Mutating a minibinder against ferredoxin I

The binder covers a face of ferredoxin I built from strands and their adjoining loops, where aromatic side chains lie among charged and polar ones. Everything said here about structures and binding comes from computed predictions, and none of it is measured.

Target sequence: MTSLFETEHAQLACRLTEKLGGVYLPENINVTVSAYFARVEISQYGEKVWIHIGNSTGNLGVRAAYKPRGIDEYQVLTRRRDQIEAAIDQLIEERKKA

Starting binder, a helical protein of 93 residues: SEEEKEKMKVFKKLEKLVDKMPDEFVNSMLGKAEKEFDEISKSKNSDELLEKIAKLFSKKEAIVFLFYAFMEFAKKDDKESLMMIVKAYKLLQ

Computed backbone of the complex, before any changes:
């Protein structure tokens, strides 16, 4: 079935959400899927994760950002589709050590 | 449909424009857009929307606001409001 869930931006968002569910509570993970983009947003213990994945096979609209506790501004982790899973893996590893 | 193609075309143009802006500028302006969205989103048409935007934002800031607003209306599947954003973008050009 060709649904929004089968789109590449949705599949990537789902994979990232599964990974993040290992260190963040499911109720704090907000996932949005539309024809135009997918987004994963997390707010827990004063830190935030903001992931946007445009409807494209390239880097258009790709942004993974992280706001550590006590910091006023997001730090962009990557704007590349091929780096986003590794960037999130690194974030998860660092969170486990905190 | 023709409307769906136009919405996608405009959204990708907004994404391209925003992707070229400095990250600090975009992050700051997305915060401002979040604060202003409720009032500006009450606009009844594209002309009213742009009038409110012009009072608050530069052209670059307006592009980021339209990007933000498009995403918010897309989350709601608000097709009429999406077309309002598309028309506003075309008028801004």
């Amino acid at each position: 079935m060709t649904s929004l869930f089968e789109t590449e931006h949705a599949q990537l968002a789902c994979r990232l959400t599964e990974k993040l569910g290992g260190v963040y509570l499911p109720e704090n993970i907000n996932v949005t899927v539309s024809a135009y983009f997918a987004r994963v947003e997390i707010s827990q213990y004063g830190e935030k994760v903001w992931i946007h994945i445009g409807n494209s096979t390239g880097n258009l609209g790709v942004r993974a950002a992280y706001k550590p506790r006590g910091i006023d501004e997001y730090q962009v982790l990557t704007r590349r589709r091929d780096q986003i899973e590794a960037a999130i893996d690194q974030l998860i590893e660092e969170r486990k050590k905190a | 449909s023709e409307e769906e193609k136009e919405k996608m075309k405009v959204f990708k143009k907004l994404e391209k424009l925003v992707d070229k802006m400095p990250d600090e500028f975009v992050n700051s302006m997305l915060g401002k857009a979040e604060k202003e969205f409720d009032e500006i989103s009450k606009s009844k048409n594209s002309d009213e929307l742009l009038e409110k935007i012009a009072k608050l934002f530069s052209k670059k800031e307006a592009i980021v606001f339209l990007f933000y607003a498009f995403m918010e209306f897309a989350k709601k599947d608000d097709k009429e409001s999406l077309m309002m954003i598309v028309k506003a973008y075309k008028l801004l050009q």

Each step makes one mutation in the reference, meaning the best binder so far, which at first is the starting design.

1. Problem: After E15S in helix 1, does the binder bind the target more or less avidly? Solution: Apparently neither; predicted binding is about the same. Glutamate rests against the target's L60 and G61, while the shorter serine reaches only L60. This suggests that neither the charge nor the extra reach matters much here. The reference keeps E15.

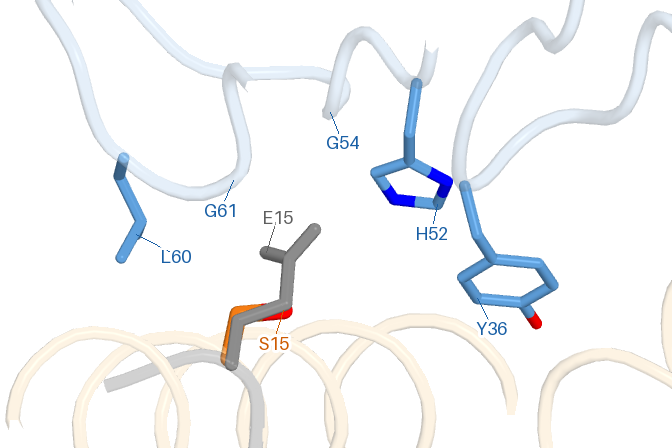
E15S, with the old side chain in gray, the new one in orange and the target's Y36, H52, G54, L60 and G61 in blue. These views use one predicted model apiece and draw its polar contacts as dashes; the description keeps to bonds found in a majority of the models.

2. Problem: Does N27G in helix 2 give the target a stronger partner than the reference? Solution: Yes, a stronger one is predicted. Asparagine only grazes the target's R63 and Y74, whereas glycine makes a backbone-to-backbone hydrogen bond with Y74. The binder's L30 also gains contact with target W50, and its E34 packs against and hydrogen-bonds to Y74. Removing the side chain probably lets the helix settle closer. N27G is carried forward.

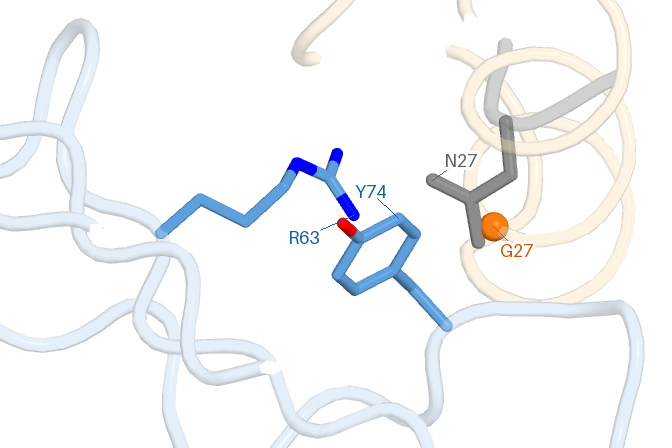
N27G beside the target's R63 and Y74.

3. Problem: Does M8L in helix 1 leave the binder's affinity intact? Solution: No, predicted affinity drops. Methionine lies against the target's A35 and Y36, but leucine keeps only Y36. Although the binder's F11 picks up target H52, the long, flexible methionine seems to fit this loop better than a branched side chain. M8 stays.

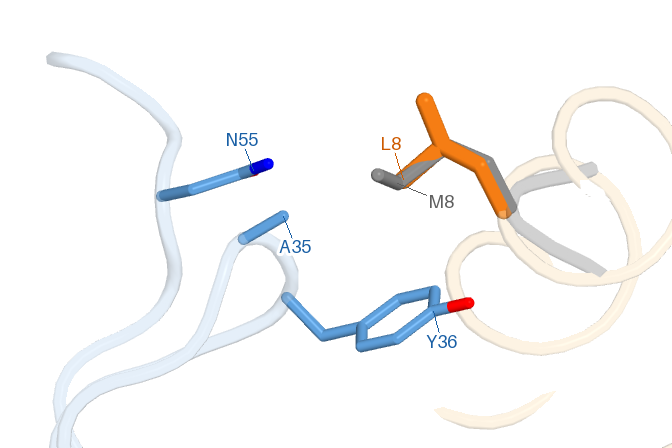
M8L near the target's A35, Y36 and N55.

4. Problem: With M71Q in helix 4, is the target bound more or less avidly? Solution: More avidly, the prediction says. Glutamine preserves methionine's packing against the target's F37, W50 and H52 and adds hydrogen bonds to R39 and H52. An amide on a slender stem plausibly suits this partly aromatic, partly polar patch. The binder's F11 and F67 gain packing too, though its D19 loses a salt bridge to target R79. M71Q joins the reference.

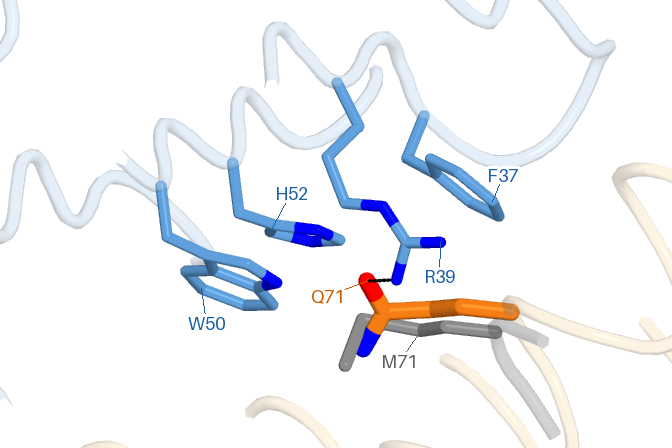
M71Q among the target's F37, R39, W50 and H52.

5. Problem: Would G27Y make the binder a stronger partner than the reference? Solution: No, a weaker one is predicted. Tyrosine spreads over the target's W50, R63, A65 and Y74, but glycine's backbone hydrogen bond to Y74 disappears, as does the packing of binder L30 on that residue. The ring may prop the helix away from the surface. G27 stays.

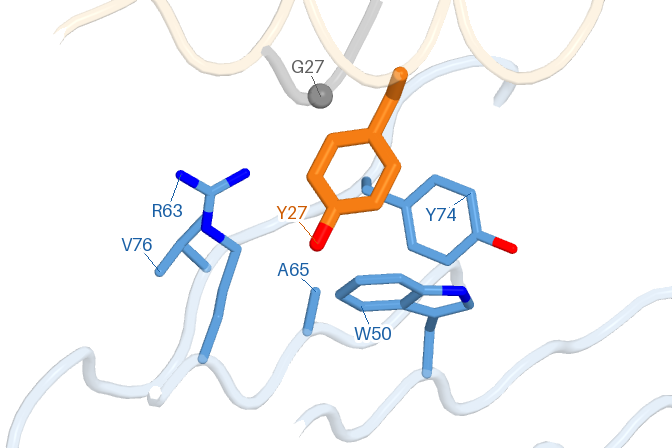
G27Y with the target's W50, R63, A65, Y74 and V76.

6. Problem: Is affinity preserved by A74V in the binder's helix 4? Solution: Predicted affinity actually increases. Alanine touches the target's F37, and valine reaches both Y36 and F37. A somewhat larger hydrophobic group probably fills the space beside these rings better, even though the binder's F67 and K75 lose contact with target W50 and T32, respectively. A74V is carried forward.

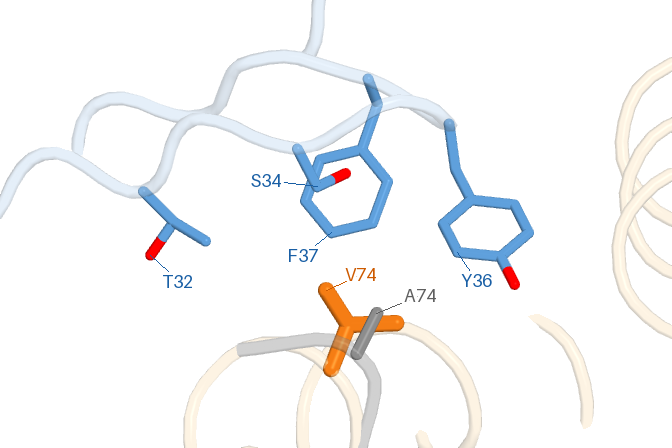
A74V next to the target's T32, S34, Y36 and F37.

7. Problem: After G27W, does the binder hold the target more or less avidly? Solution: Far less avidly, as modelled. Tryptophan contacts the target's W50, A65, Y74 and V76, but the backbone hydrogen bond to Y74 is gone. The binder's S28 also leaves target E73, and its L30 leaves W50. As with tyrosine, new packing appears to be a poor trade for a close approach. The mutation is dropped.

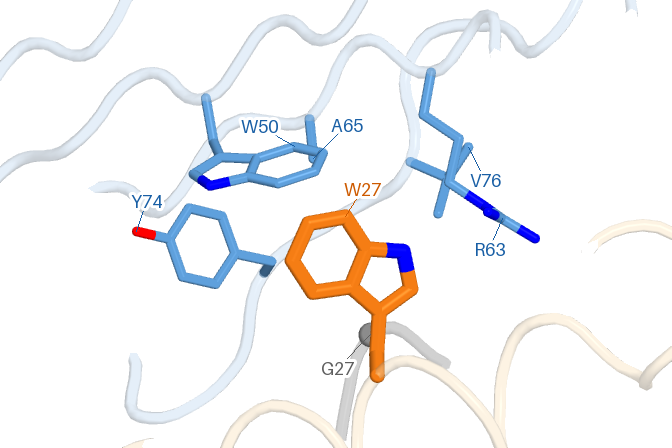
G27W with the target's W50, R63, A65, Y74 and V76.

8. Problem: Can you check whether Y68A in helix 4 gives the target a stronger partner? Solution: It gives a weaker one, by prediction. Tyrosine just brushes the target's R39 and W50, and alanine makes no lasting contact. So small a loss hardly explains the result; the ring may help support the binder's own structure. Y68 stays.

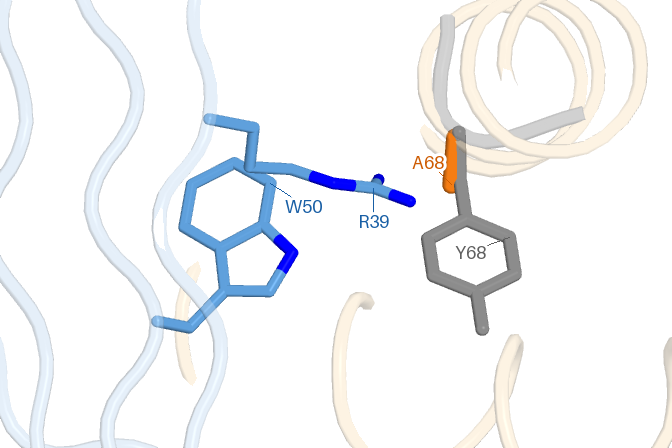
Y68A near the target's R39 and W50.

9. Problem: Does G27D leave affinity intact? Solution: No, computed affinity falls. Aspartate forms a salt bridge with the target's R63, packs along Y74, Q75 and V76, and hydrogen-bonds to the V76 backbone. Yet the backbone bond to Y74 is again lost, as is the bond from binder D19 to target G61. Even a complementary charge seems unable to replace the fit that glycine allows, so G27 remains.

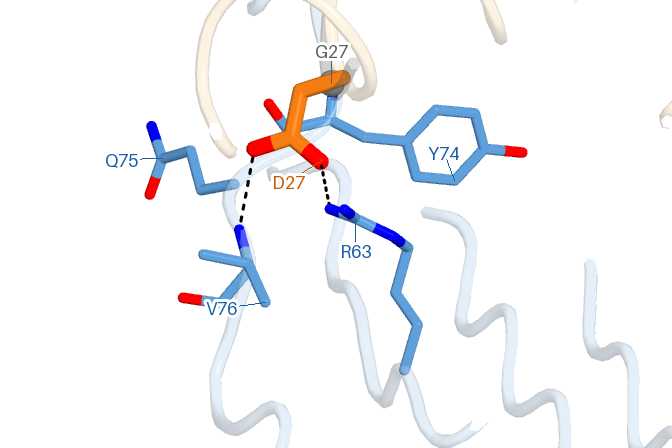
G27D beside the target's R63, Y74, Q75 and V76.

10. Problem: After D47L in helix 3, is binding more or less avid? Solution: Much less avid, according to the prediction. Neither side chain has a stable contact with the target, and minor rearrangements elsewhere do not account for the drop. Replacing a charge with a hydrophobic group might disturb the binder's fold, but that is conjecture. D47 stays.

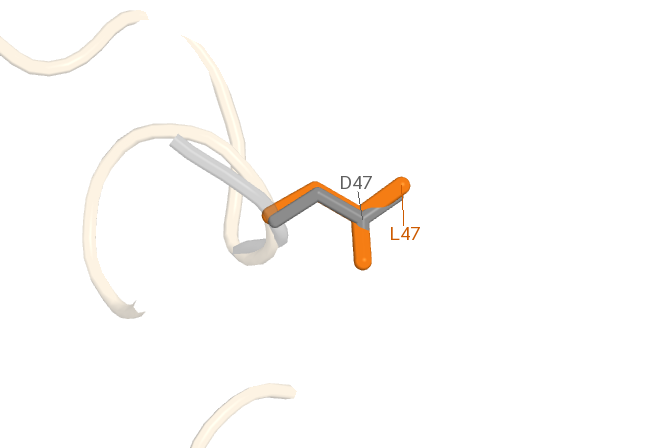
D47L, with no target residue near enough to be drawn.

11. Problem: Does the target find a stronger partner in the Y68M binder than in the reference? Solution: No, the model points to a weaker one. Tyrosine's light touch on the target's R39 and W50 becomes real packing on W50, but the binder's Q71 loses its own contact with that ring. With alanine also faring worse, tyrosine may serve to hold its neighbours in place. It is retained.

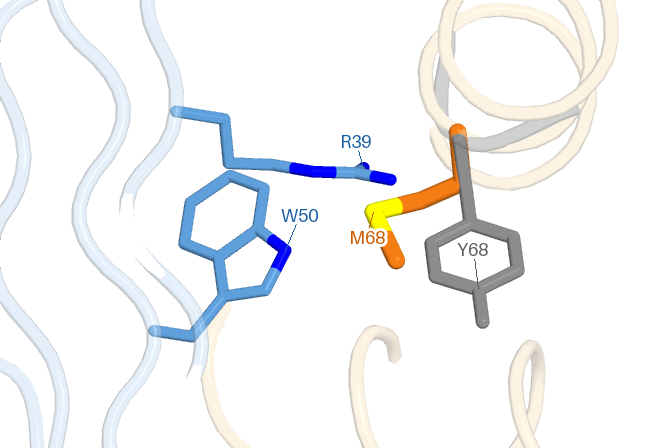
Y68M near the target's R39 and W50.

12. Problem: Does affinity survive E72T in helix 4 undiminished? Solution: No, predicted affinity drops sharply. Glutamate forms a salt bridge with the target's R39, which the short, neutral threonine scarcely reaches. The mutation also removes a like charge from beside target E41, but the lost bridge seems to matter much more. E72 stays.

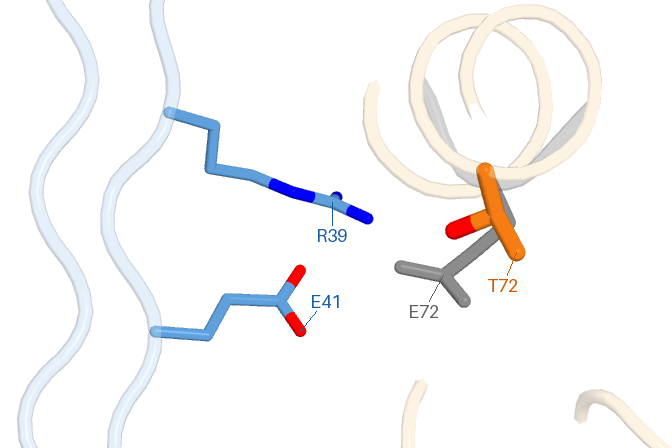
E72T facing the target's R39 and E41.

13. Problem: With D19I in helix 1, does the binder bind more or less avidly? Solution: Far less avidly, the calculation suggests. In the current reference, aspartate hydrogen-bonds to the target's G61 backbone and again forms a salt bridge with R79. Isoleucine can do neither, though it keeps the packing on L60 and the bond from its own backbone to R79. The binder's E15 and K16 also leave L60, so the carboxylate probably anchors this end of the helix. D19 stays.

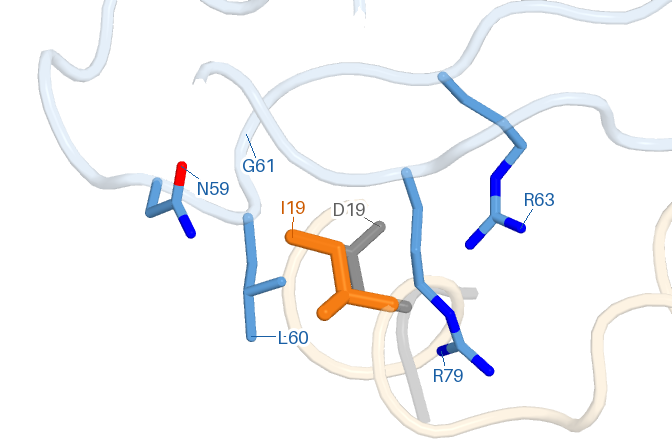
D19I with the target's N59, L60, G61, R63 and R79.

14. Problem: Is the binder a stronger partner with M21R, in the loop after helix 1? Solution: No, it is predicted to be weaker. Methionine makes only glancing contact with the target's R79. Arginine hydrogen-bonds to R79 through its backbone, but the binder's E15 and D19 slip off target L60, and its K12 loses a bond to N55. The new charge may unsettle the loop and the adjoining helix. M21 stays.

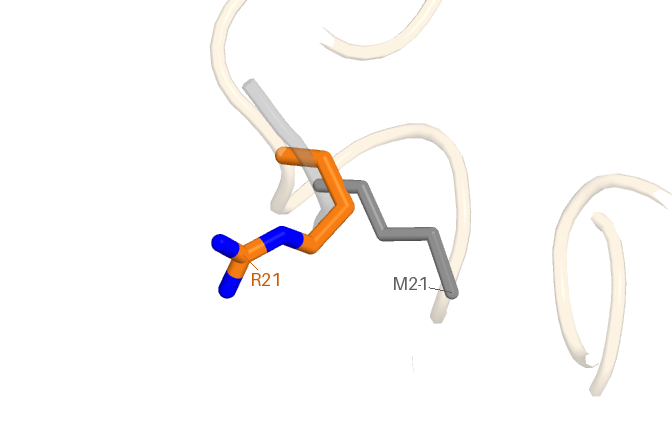
M21R, with no target residue close enough to appear.

15. Problem: Does F11L in helix 1 leave affinity intact? Solution: No, modelled affinity falls steeply. Phenylalanine nestles against the target's Y36, F37 and H52, whereas leucine reaches only Y36. Being hydrophobic is apparently not enough here, and a broad, flat ring is probably needed to span the aromatic cluster. F11 stays.

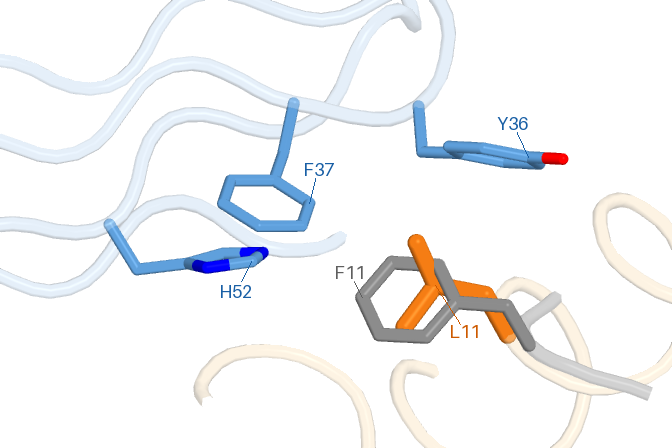
F11L against the target's Y36, F37 and H52.

16. Problem: After L30I in helix 2, is the target bound more or less avidly? Solution: Less avidly, in the prediction. Both isomers pack against the target's W50 and Y74, and the only loss is between binder S28 and target E73, so contacts explain little. Isoleucine branches nearer the backbone and may sit less comfortably in this helix. L30 stays.

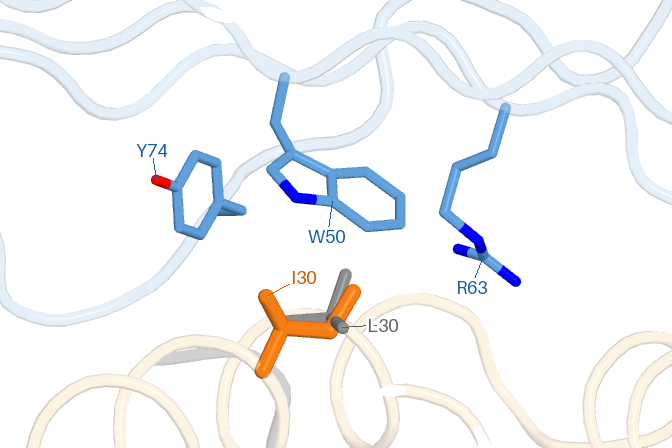
L30I near the target's W50, R63 and Y74.

The best design overall is the reference from step 6, which carries N27G, M71Q and A74V. It is predicted to bind far better than the starting design, and its interface is modelled with confidence.

Final binder: SEEEKEKMKVFKKLEKLVDKMPDEFVGSMLGKAEKEFDEISKSKNSDELLEKIAKLFSKKEAIVFLFYAFQEFVKKDDKESLMMIVKAYKLLQ

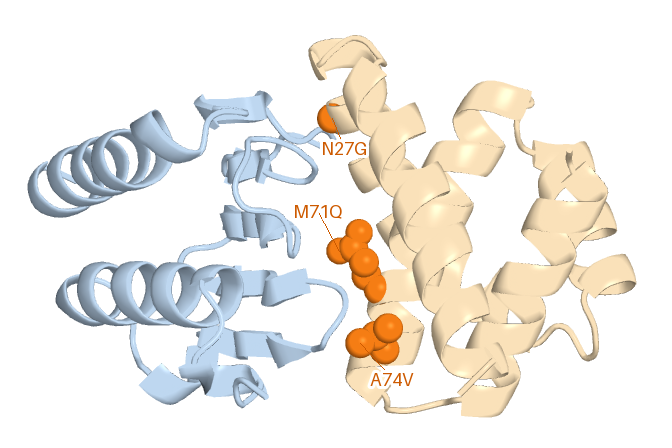
The whole final complex, with the target in pale blue, the binder in pale orange and the side chains that differ from the start as orange spheres.

What does this target want from a binder? Against its Y36, F37 and H52, the predictions favor an aromatic ring at binder position 11, with methionine at 8 and valine at 74 packing near Y36. At 71 they favor glutamine, which can both pack on the rings and hydrogen-bond to target R39. They favor acidic side chains at 19 and 72, opposite the target's R79 and R39, and glycine at 27, where the backbone meets target Y74, with leucine nearby at 30. Position 15 tolerates serine.

The predictions argue against every side chain tried at 27, however many contacts it offers, and against neutralizing 19 or 72 or shrinking 11. They also favor leaving the binder's M21, D47 and Y68 alone, although these touch the target little or not at all.